Student: What is the target?

Tutor: It is uL29, a protein of the large ribosomal subunit, from Candidatus Doudnabacteria.

Student: Here is its sequence: MATEFYQSVELRTKTPEQLQRILSERQEKYRHLRFKVSSREVKNHRELRYMRREIARIQTTLNQKRAGAQPAADATK

And here is the starting nanobody, numbered straight along the chain: QVQLQESGGGLVQAGGSLRLSCAASGSSVSEYLTTWYRQAPGKQREWVATMFILGFENYASSVEGRFTLSRDNAKNTVYLQMNSLKPEDTAVYYCNLGDDDEDYWGQGTQVTVSS

Predicted complex (target, then binder):
């Protein structure tokens, strides 16, 4: 459990509003860091890789919470 | 060669506060992910919090709202402000600086929270 980035278990404790706020911030930071790495201002590719994975986990968790808040009809087809 | 020294641990009553420091030499803290871990006797090392290169922060659920990271680039130091401490926070706290190639560790600082 040596994690520097939010994992799904931590993300599930957050509200959809908190998740959306974190997601927007991470997407902006990811684009900024990607630019700095491509321009060689920063060399730390580990952070980019982990940020991309964290963003994907936040998106998944947010989608799951919003689906769970919808009527079961969506889950039923 | 990067070297780290943690400090600021001690004995504190529940509800109290401590500020841990992770002072680096040999390179700038701003070029690394800085992570705090903690380990209580007989338990696995637990992630506590991470300061990213761009300065945003992640916290473990068990400490969110009570612990706060900050970074002072002039002193080449990352801080962990620990408020509302609980006996469950008792552990040796370790600082890690990491990049693509290397992880650097300090020796740890003991935090003991009495009830």
């Amino acid at each position: 459990m040596a994690t520097e980035f939010y994992q799904s278990v931590e993300l599930r404790t957050k509200t959809p509003e908190q998740l959306q706020r974190i997601l927007s911030e991470r997407q902006e930071k990811y684009r900024h860091l990607r630019f700095k790495v491509s321009s060689r201002e920063v060399k730390n590719h580990r952070e980019l890789r982990y940020m991309r994975r964290e963003i994907a986990r936040i998106q998944t968790t947010l989608n799951q919470k919003r689906a769970g808040a919808q009527p079961a009809a969506d889950a039923t087809k | 060669q990067v070297q780290l020294q943690e400090s600021g641990g001690g004995l504190v009553q529940a509800g109290g506060s401590l500020r841990l420091s992770c002072a680096a030499s040999g390179s700038s803290v701003s070029e690394y992910l800085t992570t705090w871990y903690r380990q209580a006797p007989g338990k696995q090392r637990e992630w506590v919090a991470t300061m990213f290169i761009l300065g945003f922060e992640n916290y473990a659920s068990s400490v969110e709202g009570r612990f706060t990271l900050s970074r002072d680039n002039a002193k080449n130091t990352v801080y962990l402000q620990m408020n509302s401490l609980k006996p469950e926070d008792t552990a040796v706290y370790y600082c890690n600086l990491g990049d693509d190639d290397e992880d650097y560790w300090g020796q740890g600082t003991q935090v003991t929270v009495s009830s």

Where is the site?

Tutor: It spans the target's N-terminal stretch around Phe5, a helical face from Arg26 to Lys36, and the loop and helix from Val42 to Glu54. Every structure and binding outcome here is computed, and none is measured.

Student: In the first trial, is L54H/F56I/D100N predicted to be a worse binder than the start?

Tutor: Yes, it is predicted to bind worse, and has no reliable pose. In CDR2, Leu54 originally rests against target Lys29, His32, Leu33 and Lys36, and Phe56 against Arg26, Lys29 and Met51. In CDR3, Asp100 hydrogen-bonds to target His45 and Arg46. Any of these contacts could suffer.

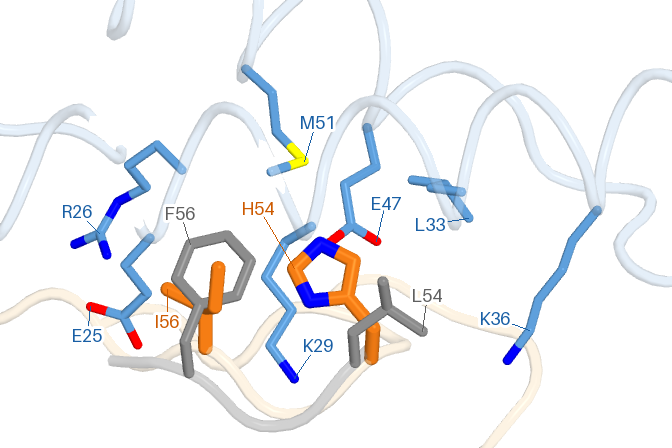
L54H and F56I near target Lys29, Leu33 and Met51, with old side chains gray, new ones orange and target residues blue. Each close-up shows one of several predicted models, with close polar atoms joined by dashes; the description keeps to bonds found in a majority of the models.

Student: Would Y32I/F56N/E57S outcompete the best design so far?

Tutor: No, it would be expected to lose, and its placement is uncertain. Binder Tyr32 in CDR1 and Glu57 in CDR2 only graze the target. That makes F56N a suspect, since a small amide cannot cover target Met51 as a ring does.

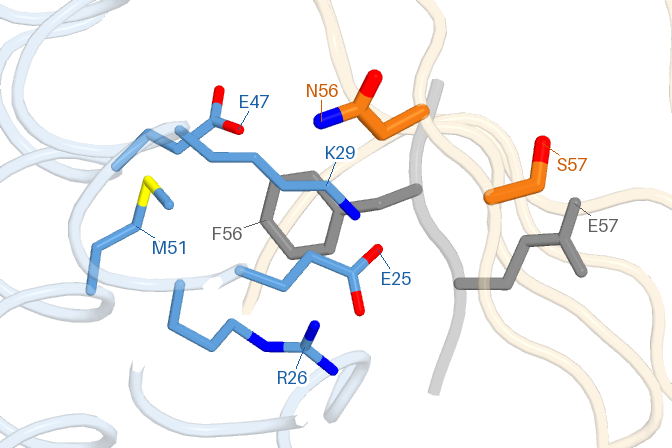
F56N and E57S near target Arg26, Lys29 and Met51.

Student: Is F52P/N58Y/Y59A, all in CDR2, worth synthesizing for tighter binding?

Tutor: No, it is predicted to bind worse, with no settled pose. Binder Phe52 lies against target Phe5 and Glu47, while Asn58 hydrogen-bonds to Arg26 and Glu54. Proline removes the ring, and tyrosine may overshoot those polar partners.

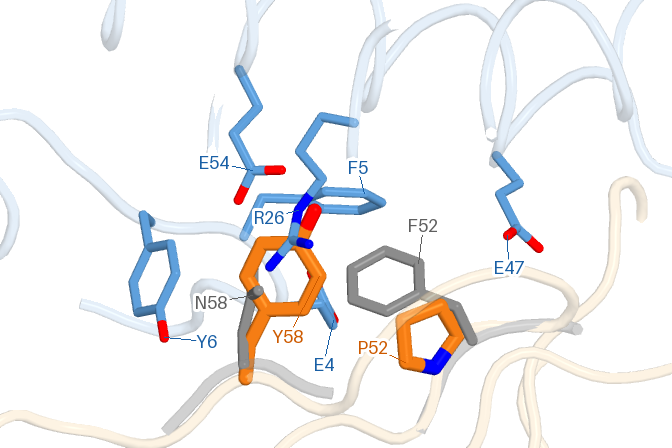
N58Y and F52P laid onto the earlier pose, near target Phe5, Arg26 and Glu54.

Student: Is N58D/Y59F/D99G worse at binding?

Tutor: Yes, worse by prediction, and no clear complex emerges. Aspartate at binder position 58 cannot donate a hydrogen bond as asparagine does, and may repel target Glu54. Glycine could also loosen CDR3, where the Asp99 backbone bonds to target Arg46.

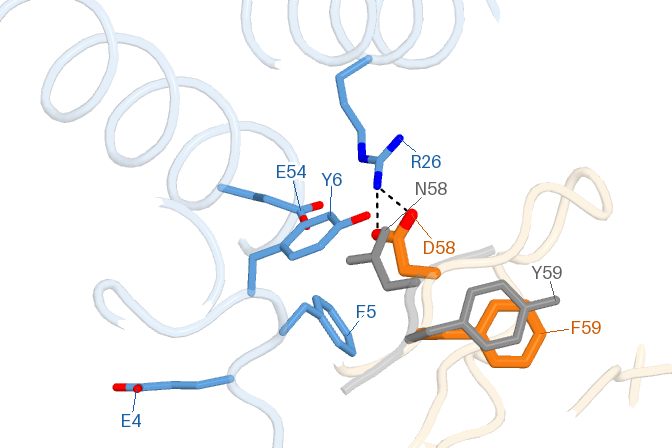
N58D and Y59F near target Tyr6, Arg26 and Glu54.

Student: Does I53Y/F56Y/E102W bring about stronger binding?

Tutor: No, predicted binding weakens, and the pose is unresolved. In CDR2, Ile53 fits against target Val42, Asn44 and Glu47, where tyrosine may be too large. Glu102 in CDR3 only brushes target Arg46, but tryptophan adds bulk there too.

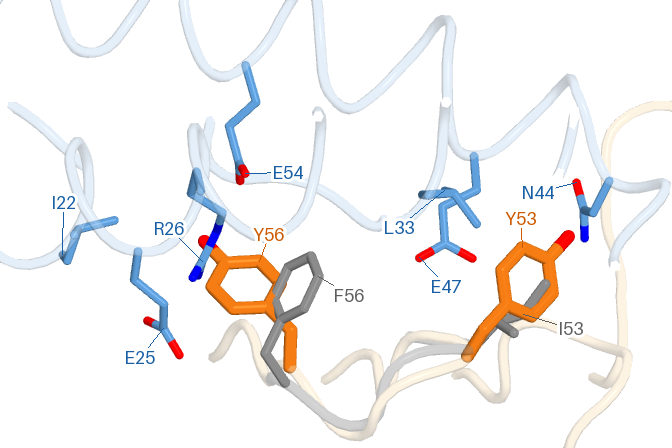
F56Y and I53Y laid onto the earlier pose, near target Arg26, Asn44 and Glu47.

Student: With F52M/F56Q/D99Q, does the binder become less sticky?

Tutor: Yes, it is modelled as less sticky, without a dependable pose. The binder's rings facing target Phe5 and Met51 both become flexible chains, which probably pack less snugly.

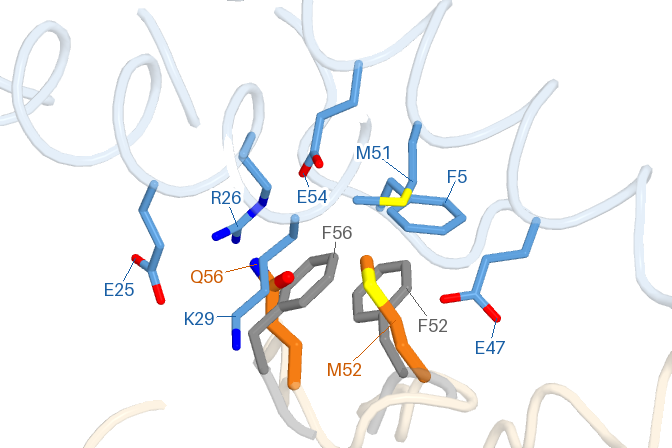
F56Q and F52M near target Phe5, Lys29 and Met51.

Student: Is Y32R/I53F/Y59M a worse binder?

Tutor: Yes, it is predicted to bind worse and cannot be placed reliably. Binder Tyr32 and Tyr59 make little contact to begin with, so I suspect another ring at position 53 crowds target Asn44 and Glu47.

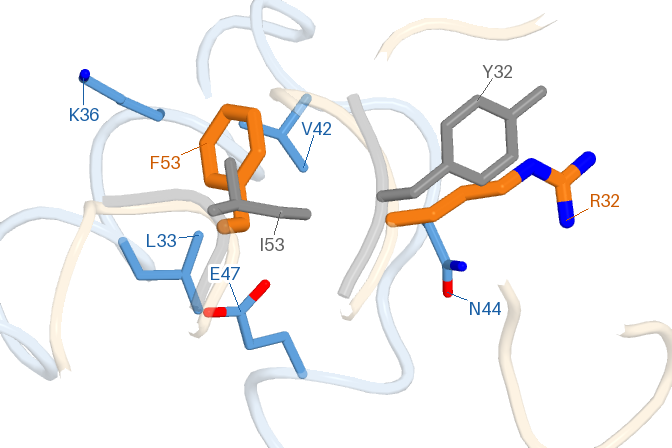
I53F and Y32R near target Val42, Asn44 and Glu47.

Student: Would L33M/I53T/D99N outcompete the best design so far?

Tutor: Yes, it is predicted to win by a large margin, and these edits carry forward. Binder Thr53 keeps the backbone bond to target Glu47, adds hydrogen bonds to Asn44 and Glu47, and touches target Leu33 instead of Val42. Threonine branches like isoleucine but has a hydroxyl, which plausibly suits these polar neighbours.

In CDR1, Met33 keeps leucine's contacts with target Phe5 and Glu47. Binder Asn99 retains the backbone bond to Arg46, and both it and Asp100 now lean on target Lys43. No single edit can take the credit.

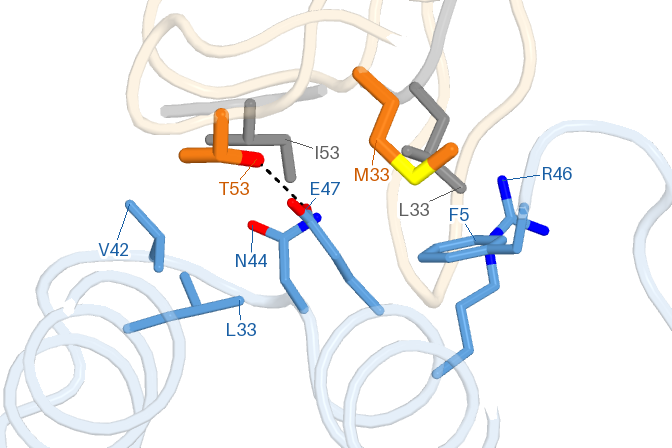
I53T and L33M near target Phe5, Asn44 and Glu47.

Student: Is E31G/F52W/D100L worth synthesizing?

Tutor: No, it is expected to bind far worse, and its pose is uncertain. Leucine cannot reproduce binder Asp100's side-chain hydrogen bonds around target His45 and Arg46, and tryptophan may crowd target Phe5. Glu31 in CDR1 has little contact to lose.

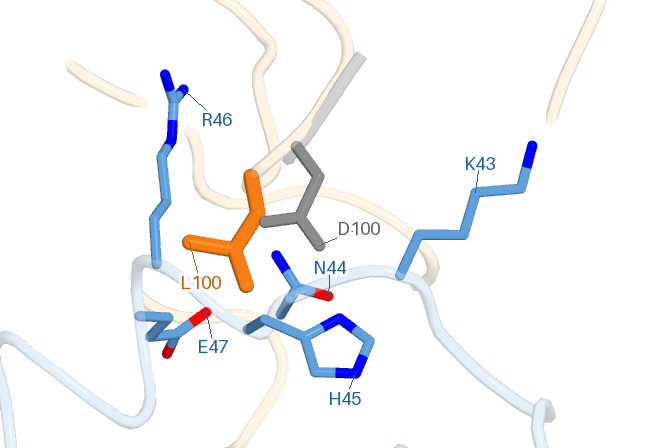
D100L laid onto the earlier pose, near target Lys43, His45 and Arg46.

Student: Is T53K/N58K/N99D worse at binding?

Tutor: Yes, far worse in the prediction, with no trustworthy pose. Long lysines replace the binder's short hydrogen-bonding residues at 53 and 58, and Lys58 could repel target Arg26. The effect of restoring Asp99 cannot be separated out.

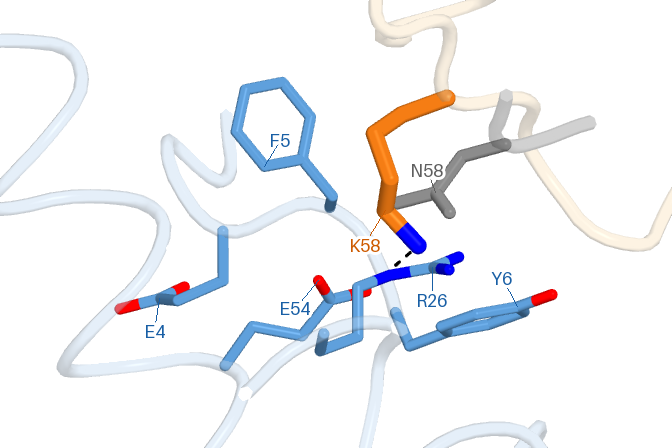
N58K near target Tyr6, Arg26 and Glu54.

Student: Does T35S/G98S/D100N bring about stronger binding?

Tutor: No, predicted binding weakens greatly. Both serines, in CDR1 and CDR3, stay as marginal to the interface as the residues they replace. Binder Asn100 bonds to the backbone of target Lys43, His45 and Arg46, but loses aspartate's packing and its bond to the His45 side chain. This basic patch probably prefers a negative charge.

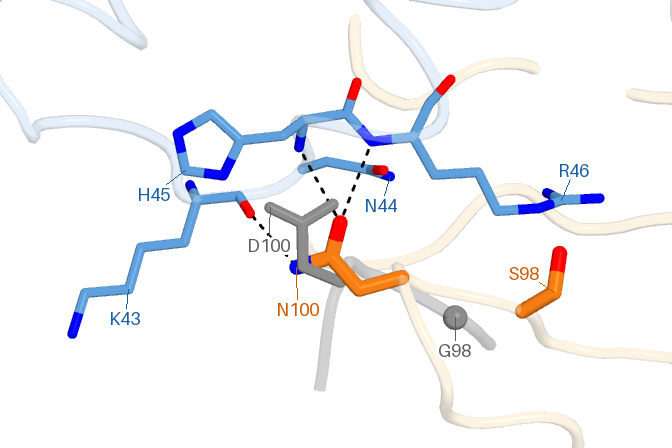
D100N and G98S near target Lys43, His45 and Arg46.

Student: With M33Y/T53W/N58I, does the binder become less sticky?

Tutor: Yes, it is computed to be much less sticky, and its position is unresolved. Large rings may overfill the space beside target Glu47. Isoleucine also lacks the amide with which binder Asn58 links target Arg26 and Glu54.

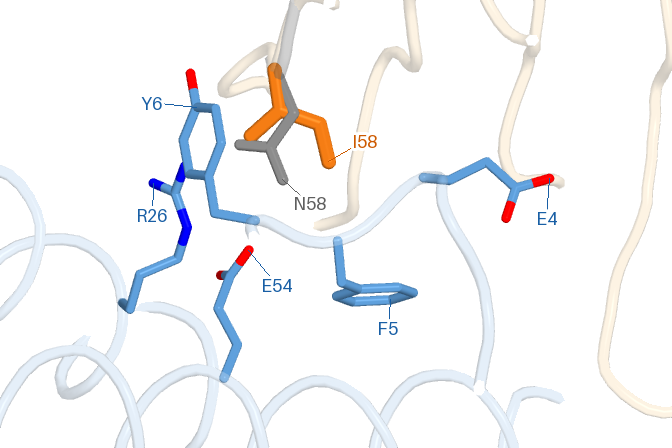
N58I laid onto the earlier pose, near target Tyr6, Arg26 and Glu54.

Student: Is F56Y/E57T/G98T a worse binder?

Tutor: No, it is predicted to bind better, and these edits carry forward too. Binder Tyr56 keeps the ring against target Arg26, Lys29 and Met51, Thr57 keeps a backbone bond to Arg26, and Thr98 only skims Asn44. Elsewhere, binder Thr53 settles against target Asn44, while framework Tyr37 loses its bond to target Glu4.

These small shifts don't clearly explain the gain. They do show that tyrosine can fit at 56, so its earlier loss may reflect the edits accompanying it.

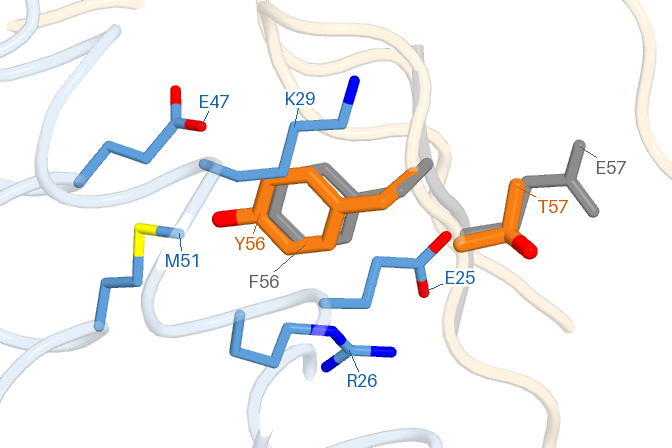
F56Y and E57T near target Arg26, Lys29 and Met51.

Student: Would N58V/T98A/D100V outcompete the best design so far?

Tutor: No, it would be expected to lose heavily, and no firm pose appears. Valine has no polar group to replace binder Asn58's bonds to target Arg26 and Glu54, or Asp100's to His45 and Arg46.

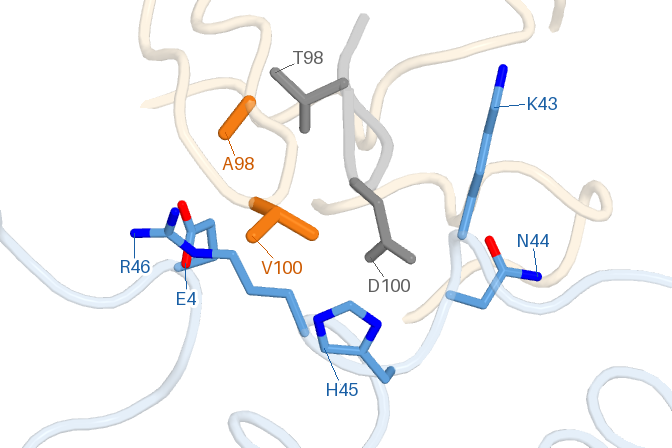
D100V and T98A near target Asn44, His45 and Arg46.

Student: Is Y56F/N58R/D100R worth synthesizing?

Tutor: No, it is predicted to bind far worse, with no convincing placement. Phenylalanine has already served at binder position 56, so the arginines look likelier causes. They bring long, positive side chains toward target Arg26, Lys43 and Arg46.

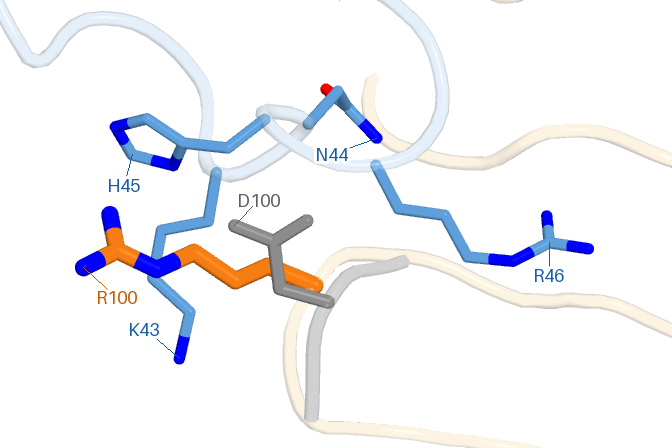
D100R laid onto the earlier pose, near target Lys43, His45 and Arg46.

Student: Is T50L/Y56D/Y59R, all in CDR2, worse at binding?

Tutor: Yes, far worse by prediction, and the binder shifts. Asp56 leaves the ring's patch around target Met51, instead hydrogen-bonding to Tyr6 and forming a salt bridge with Lys14. Binder Arg59 loses the backbone bond to target Tyr6. Leu50 only grazes target Thr13, and binder positions 33, 47, 50 and 52 all lose their packing on Glu4. The new polar contacts apparently cannot compensate.

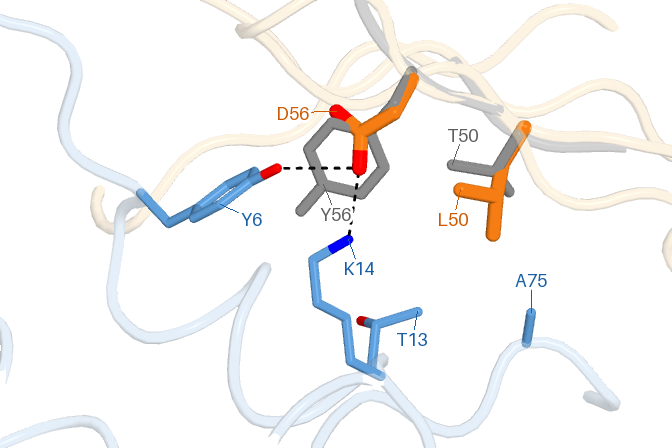
Y56D and T50L, with the old binder laid onto the new pose, near target Tyr6, Thr13 and Lys14.

Student: Does F52Y/Y56R/D100G bring about stronger binding?

Tutor: No, predicted binding weakens sharply, leaving the pose in doubt. Binder Arg56 could repel target Arg26 and Lys29, and Gly100 has no side chain to offer His45. Whether Tyr52 is tolerated beside target Phe5 remains open.

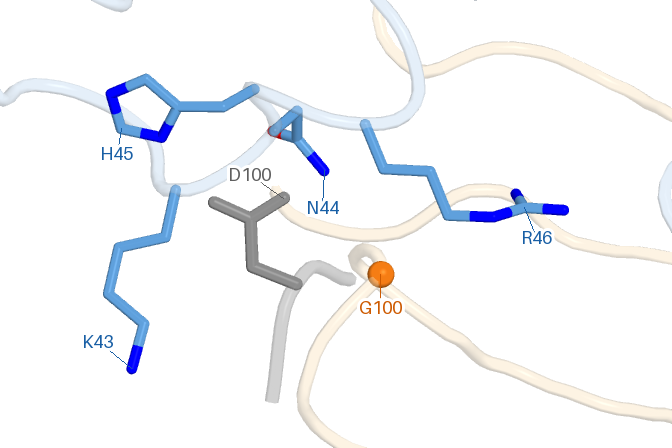
D100G laid onto the earlier pose, near target Lys43, His45 and Arg46.

Student: Which design is best overall?

Tutor: The one combining L33M/I53T/D99N with F56Y/E57T/G98T. It is predicted to bind far better than the start, with a confidently modelled interface.

Its sequence is: QVQLQESGGGLVQAGGSLRLSCAASGSSVSEYMTTWYRQAPGKQREWVATMFTLGYTNYASSVEGRFTLSRDNAKNTVYLQMNSLKPEDTAVYYCNLTNDDEDYWGQGTQVTVSS

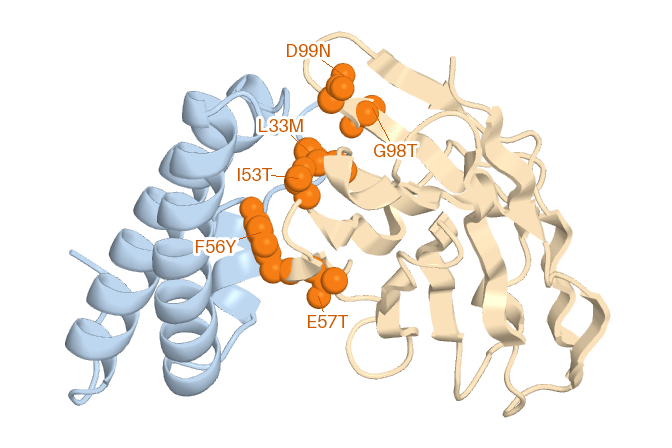
The whole final complex, with the target pale blue, the binder pale orange and side chains that differ from the start as orange spheres.

Student: So what does this target want from a binder?

Tutor: The predictions favor nonpolar packing interspersed with short polar side chains. For packing, binder Met33 and Phe52 cover target Glu4, Phe5 and Glu47, helped at Glu4 by Trp47 and Thr50. Leu54 rests on the helix from target Lys29 to Lys36, and a ring at 56, tyrosine in the best design, covers Arg26, Lys29 and Met51.

For hydrogen bonds, they favor binder Thr53 beside target Asn44 and Glu47, Asn58 between Arg26 and Glu54, and Asp100 against the Lys43 to Arg46 stretch. Salt bridges from binder Glu64 to target Lys14 and from Asp101 to Lys43 complete the interface.

They argue against bulky side chains at binder position 53, giving up the ring at 56, and replacing Phe52, Asn58 or Asp100, even with close relatives. Since every edit comes with others, these preferences remain inferences.